# Tuning a nanobody against a winged helix-turn-helix protein

The starting design is a 112-residue nanobody that sits against a winged helix-turn-helix domain-containing protein from Coriobacteriales. All structures and binding effects here are computed from modelled interfaces, not measured.

Target sequence: MRAHLARSERSSERAVVGFSCGTSIDFGAREARVNGRPVELARKDFDIVALLAKRPGQVFDRAMVHDLAWDEPGDPSVVTEHIRRIRRAFAQAGCETDPIATQWGVGYSWRA

Starting nanobody: EVQLVESGGGLVQAGGSLRLSCVASGITFGDYPVAWYRQPPGNERDWVATIYKDRTLYADSVKGRFTVSRDNAKNTLYLQMNSLEPEDTATYYCWDFKYDIWGQGTLVTVSS

The two are predicted to dock like this:
């Protein structure tokens, strides 16, 4: 029996995924919206959103976020400021619920 | 071809222990995250634990009771489950981040 091979065996997944706060993420268009309203995200901030939202609830520590969202070595401490910017962007778009949960002492996860 | 195969599920009394295995073929578990998820009956698939390099991460609901590990020589991911509770009843899935593939799952039933 074959395991699930690549994402194509789960092809019923949509390019646009909805979340709490009326949030939708279009991974192909690289857009996030809150109740239809665009969330203003810099390129790297969207990369982090896409990473976390791929598997809501999964915790990624700062080193994992950096390793998986950046193509080159760097200081994982920069992730903290990017998370802060993402939270601000969603709040400015009208989502008063924080889209990212901090697991204290561990890392970050996306709230479904 | 690429496969993940979970095994070790079964029926166990509350308070008991069980060890799950996930054997990969066609790929080698490497420097990307590999994880356990579970899907309780009638519910969504929830994250349980991740191993990434020398780091392990756990969902709060299993912390202290479950241990994720791997054996690189056997290309196998493990989940040691102790102090099992009826709420741990679910189909348990192995997931590989790099290839975004799942196994077929192994059923764990915890009776009171």

Numbering is sequential along each chain, not by an antibody scheme. In CDR1, Y32 and P33 rest on target L68. In CDR2, Y52 and K53 engage target D67, while the nanobody's R55 pairs with target D61. In CDR3, F97 lies against target L51 and L68, and D100 pairs with target R7 and R55. Framework residues Y37, W47 and W102 meet the target loop running from R55 to V59.

Each step mutates the parent sequence, meaning the best nanobody so far.

## Step 1: Y32V/Y52S/R55I

Y32 touches target L68, Y52 lies against target M64 and hydrogen-bonds to D67, and the nanobody's R55 forms a salt bridge with target D61. The variant's predicted affinity is far lower than the parent's.

No reliable pose emerges. Removing two rings and a charge pair probably costs too much, though the blame cannot be divided.

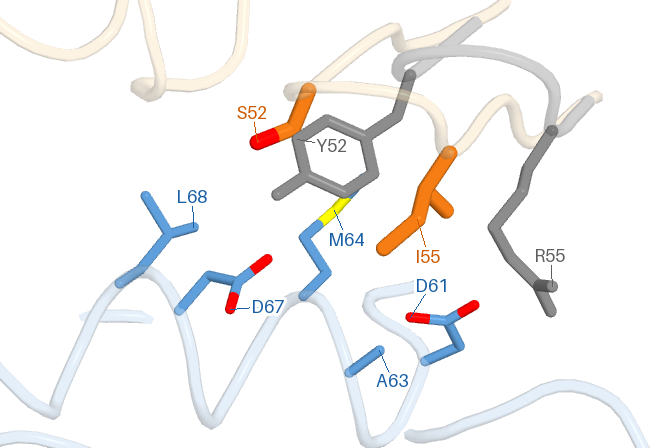
Y52S and R55I near target D61, M64, D67 and L68, with old side chains gray, new ones orange and target residues blue. The close-ups each come from a single predicted structure, whose polar contacts are dashed; the text follows the consensus of the predictions, so the two can differ.

## Step 2: L57F

L57, in CDR2, leans on target M64. In the model, L57F improves on the parent and is carried forward.

The pose shifts, and F57 reaches target D61 and V106 as well as M64. In this background, the ring may cover the largely nonpolar patch more fully.

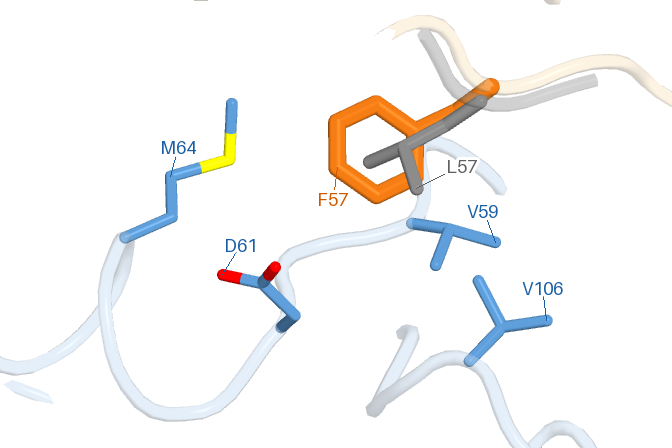
L57F beside target V59, D61, M64 and V106.

## Step 3: D31G

D31, in CDR1, has no lasting contact with the target. D31G behaves in the model much like the parent, which stays.

Glycine makes no contact either, so this charge appears dispensable.

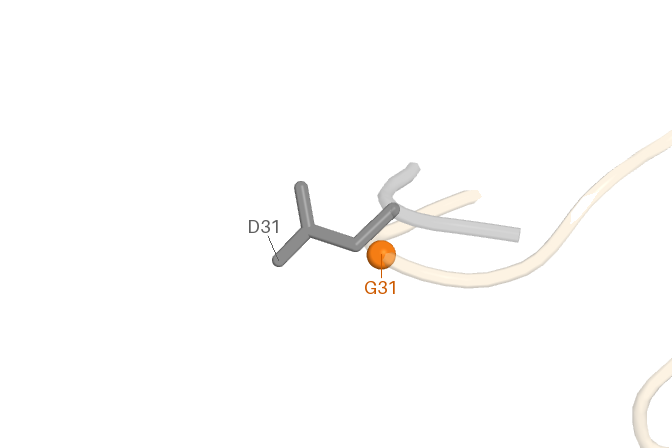
D31G, with no target residue near enough to draw.

## Step 4: P33L/T50N/F97G

P33 touches target M64 and L68, T50 grazes target Q58 and M64, and F97 covers target L51 and L68. Built from the parent, this variant is predicted to be neither clearly stronger nor weaker, and is set aside.

In a shifted pose, L33 meets target F60 and L68, and N50 hydrogen-bonds to target Q58 and the V59 backbone. G97 only brushes target R55. The new contacts may offset the missing ring.

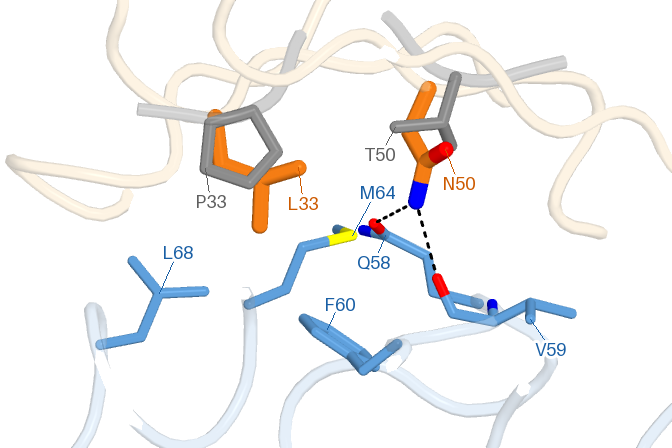
P33L and T50N among target Q58, V59, F60, M64 and L68.

## Step 5: F97D

F97 rests on the target's L51 and L68. Between F97D and the parent, the predicted advantage goes to the parent.

D97 forms a salt bridge with target R55, but leaves the leucines. Y32 also loses target L68, and Y37 and W102 lose their packing on target R55. A carboxylate likely suits this greasy spot poorly, and the new ion pair does not compensate.

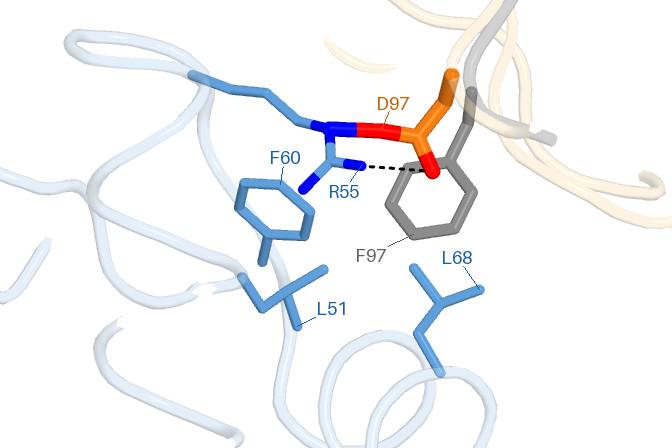
F97D near target L51, R55, F60 and L68.

## Step 6: F29L

F29, in CDR1, does not steadily touch the target. The computed affinity of F29L is about the same as the parent's, so the parent stays.

Although the pose moves, L29 also remains off the interface, which probably explains the tolerance.

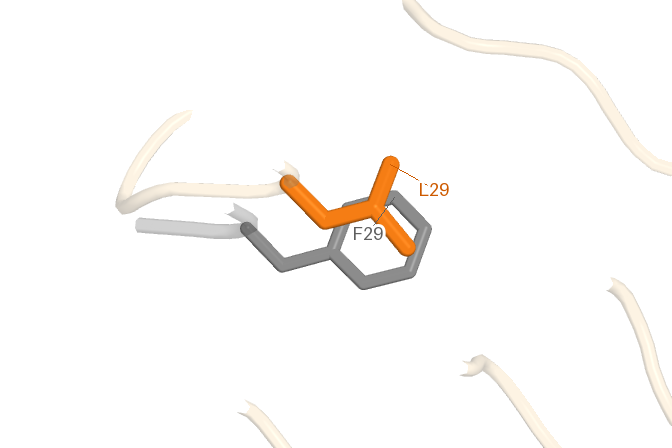
F29L, with no target residue within drawing range.

## Step 7: R55K/F57I/F97Y

The nanobody's R55 pairs with target D61, F57 touches target D61, M64 and V106, and F97 covers the two target leucines. The prediction shows essentially no change from the parent, which is retained.

K55 keeps the salt bridge, Y97 keeps both leucines, and I57 settles on target V59 and V106. Each mutation preserves charge, aromaticity or hydrophobicity, a plausible reason for the tie.

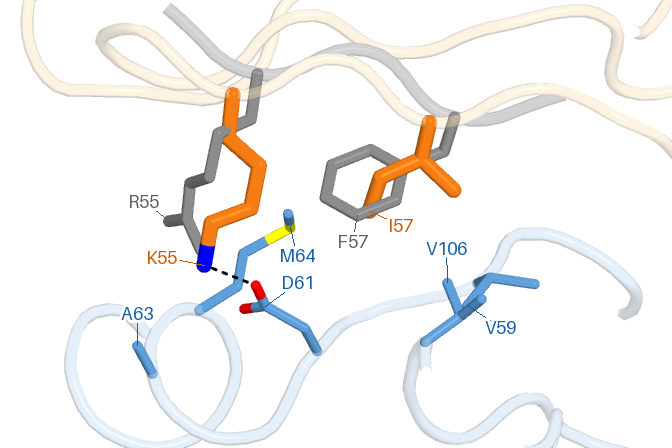
F57I and R55K near target V59, D61, M64 and V106.

## Step 8: Y99P

Y99, in CDR3, makes no persistent target contact. Y99P behaves as an improved binder in the model and becomes the parent.

P99 makes none either, so contacts do not explain the gain. Proline restricts the backbone and might steady the loop carrying F97 and D100.

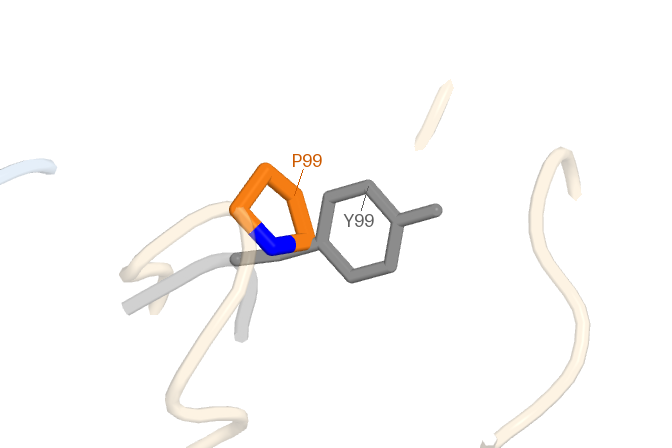
Y99P, with no target residue close enough to show.

## Step 9: F97G/D100N/I101T

In CDR3, F97 covers target L51 and L68, D100 pairs with target R55, and I101 has no steady partner. This variant is predicted to be a far weaker binder than the parent.

G97 barely reaches target R55, and N100 and T101 hold no contact. As the pose shifts, T50 and Y52 gain packing, but Y32 loses target L68 and Y37 loses target R55 and Q58. Giving up both the ring and the charge probably unseats CDR3, though no mutation is isolated here.

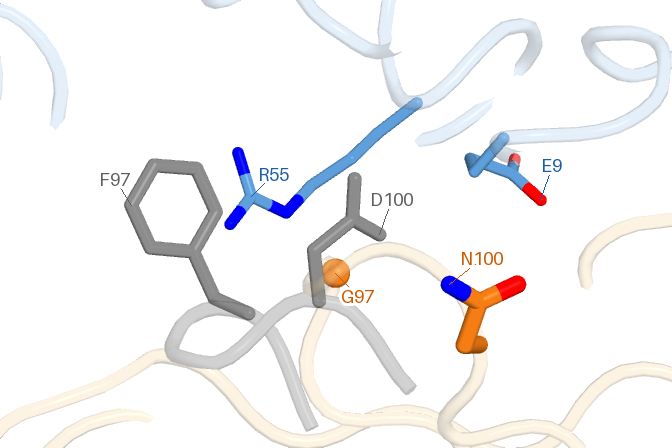
D100N and F97G near target E9 and R55, with the old nanobody laid onto the new pose.

## Step 10: F57I/F97V/I101L

F57 sits on target D61, M64 and V106, F97 sits on the target leucines, and I101 is free of steady contact. The modelled comparison favors the parent.

In a shifted pose, I57 spreads to target V59 and F60, and L101 skims target R10. V97 leaves the leucines for target R55, while P33, Y37 and W47 each lose a contact. Valine may be too short to replace the ring, but the three effects are entangled.

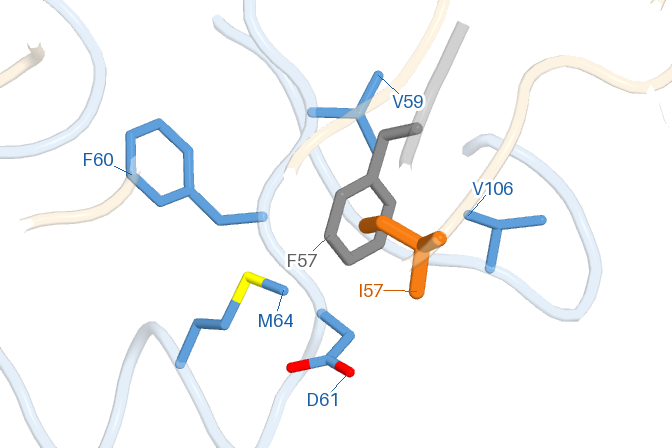
F57I among target V59, F60, D61, M64 and V106.

## Step 11: V34N/D54G/F57I

V34 in CDR1 and D54 in CDR2 lack steady target contacts, while F57 touches target D61, M64 and V106. The variant's predicted affinity is higher than the parent's, and all three mutations are carried forward.

N34 and G54 remain off the target, I57 rests on target V59 and D61, and Y37 stops packing on target R55. These contacts offer no clear explanation. An effect on loop shape is possible.

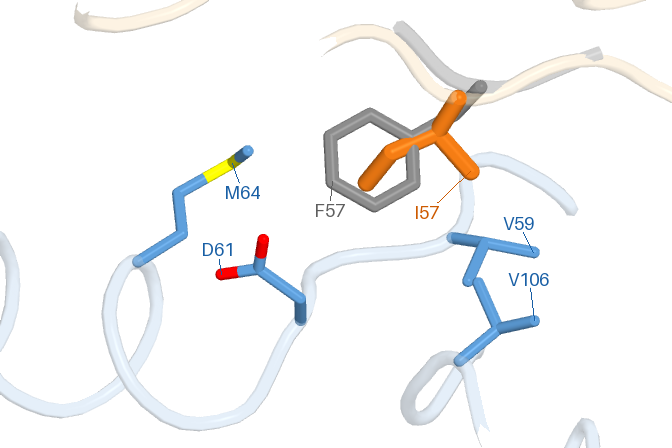
F57I beside target V59, D61, M64 and V106.

## Step 12: W95F/P99D/I101R

In CDR3, W95 lies against target R55 and Q58, while P99 and I101 just graze target R10. The prediction is a large regression from the parent.

F95 keeps only target R55, and neither new charge finds a partner. The pose shifts, F97 slides off target L51, and Y37 loses its hydrogen bond to target Q58. The smaller ring, the lost proline or the added charges could each contribute.

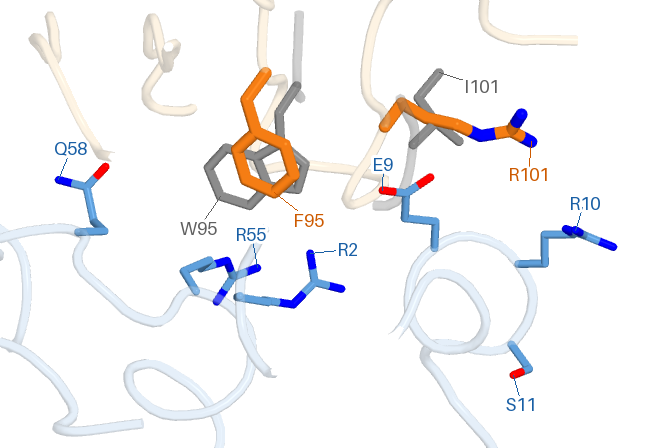
W95F and I101R near target E9, R10, R55 and Q58.

## Step 13: D100N

D100 forms a salt bridge with target R55. D100N behaves in the model as a severely compromised binder, so the parent stays.

N100 instead hydrogen-bonds to the backbone of target K54. The pose shifts, pulling W47 off target G57 and Q58, and P33 off target M64. Asparagine is nearly the same size as aspartate, so the missing charge is the likely cause.

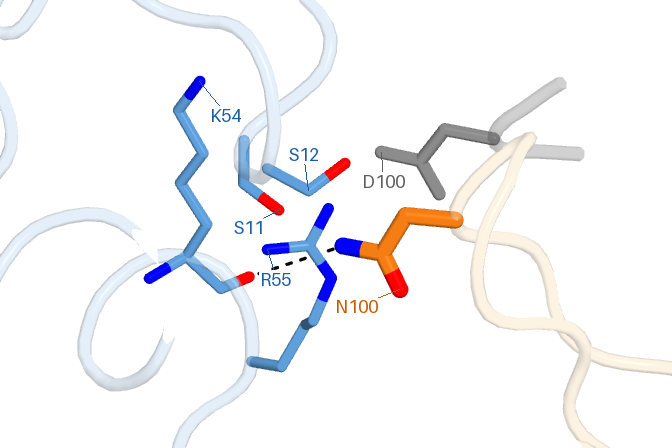
D100N near target S11, S12, K54 and R55.

## Step 14: I57F

I57 touches target V59 and D61. With phenylalanine restored, the variant is predicted to bind about as well as the parent, which keeps I57.

F57 touches target D61 and V106, while D100 and W102 pick up target S11 and S8. The tie suggests that the gain in step 11 owes more to V34N, D54G or both than to isoleucine.

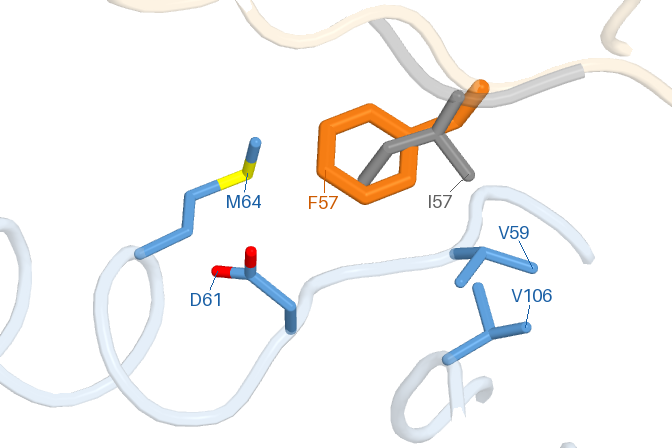
I57F beside target V59, D61, M64 and V106.

## Step 15: D100T

D100 is the charge partner of target R55. Set against D100T, the parent has a large predicted advantage.

T100 holds no contact, the pose moves, and W47 loses target G57. A second neutral, polar replacement thus points to the importance of the negative charge.

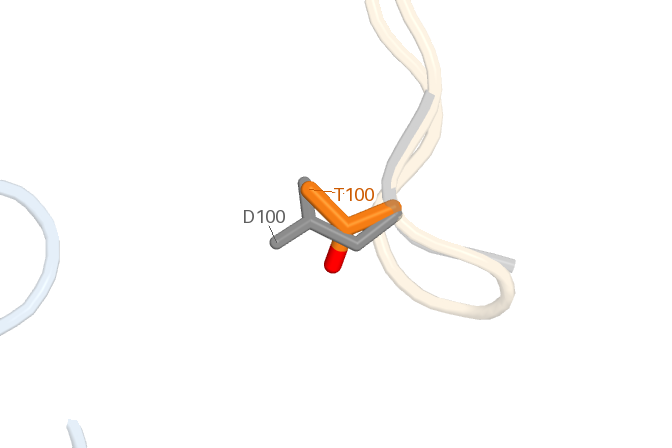
D100T, with the old nanobody laid onto the new pose and no target residue near enough to draw.

## Step 16: I57L

I57 rests on target V59 and D61. The computed affinity of I57L roughly matches the parent's, and the parent stays.

L57 only skims target V59, D61, M64 and V106. The position now appears to accept several hydrophobic shapes, so phenylalanine's edge over leucine in step 2 may depend on the surrounding sequence.

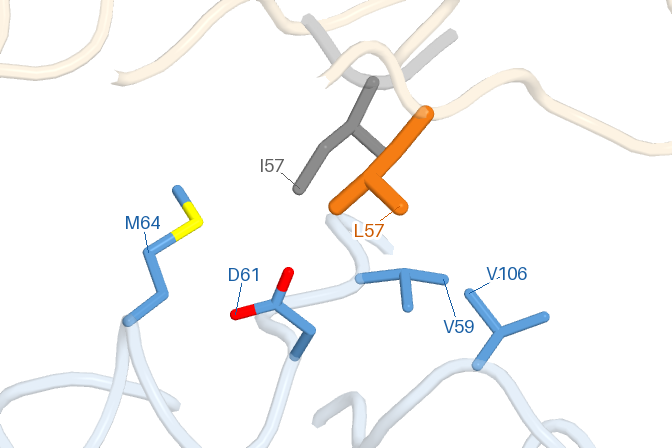
I57L near target V59, D61, M64 and V106.

## Step 17: P33E/F97W/D100F

P33 touches target M64 and L68, F97 covers target L51 and L68, and D100 pairs with target R55. The model gives a steep regression from the parent.

No trustworthy pose is found. Losing D100 could suffice, judging by steps 13 and 15. A charge at 33 and a bulkier ring at 97 may add to the damage.

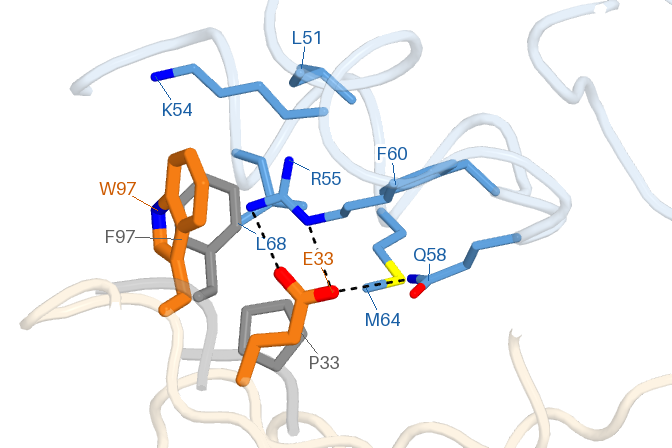
P33E and F97W near target L51, R55, F60, M64 and L68.

## The final design

The best design is the step 11 variant, which differs from the start by V34N/D54G/L57I/Y99P. It is predicted to bind far better than the start, with a confidently modelled interface. Only one of its four mutated positions, 57, steadily touches the target.

Final nanobody: EVQLVESGGGLVQAGGSLRLSCVASGITFGDYPNAWYRQPPGNERDWVATIYKGRTIYADSVKGRFTVSRDNAKNTLYLQMNSLEPEDTATYYCWDFKPDIWGQGTLVTVSS

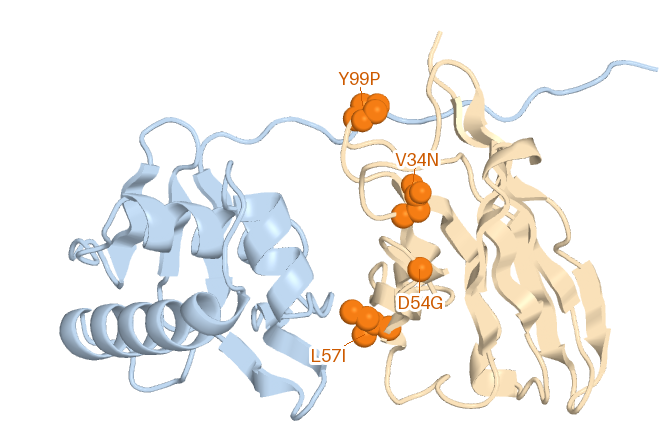
The final complex, with the target pale blue, the nanobody pale orange and the mutated side chains as orange spheres.

## What this target wants

The predictions most clearly favor a negative charge at nanobody position 100, facing target R55. They also favor an aromatic residue at 97 over target L51 and L68, and a hydrophobic one at 57 near target V59, M64 and V106. A positive residue at nanobody position 55 pairs with target D61.

The modelled interface also uses Y32 and P33 on target L68, and Y52 and K53 at target D67. Y37, W47, T50, W95 and W102 hold the target's R55–V59 loop, and D60 hydrogen-bonds to target Q103. None of these is tested alone. Away from the contacts, the predictions favor P99 and the combination of N34 and G54.

They weigh against neutralizing D100, placing an acid at 97, or stripping several established contacts at once, even when new contacts appear in exchange.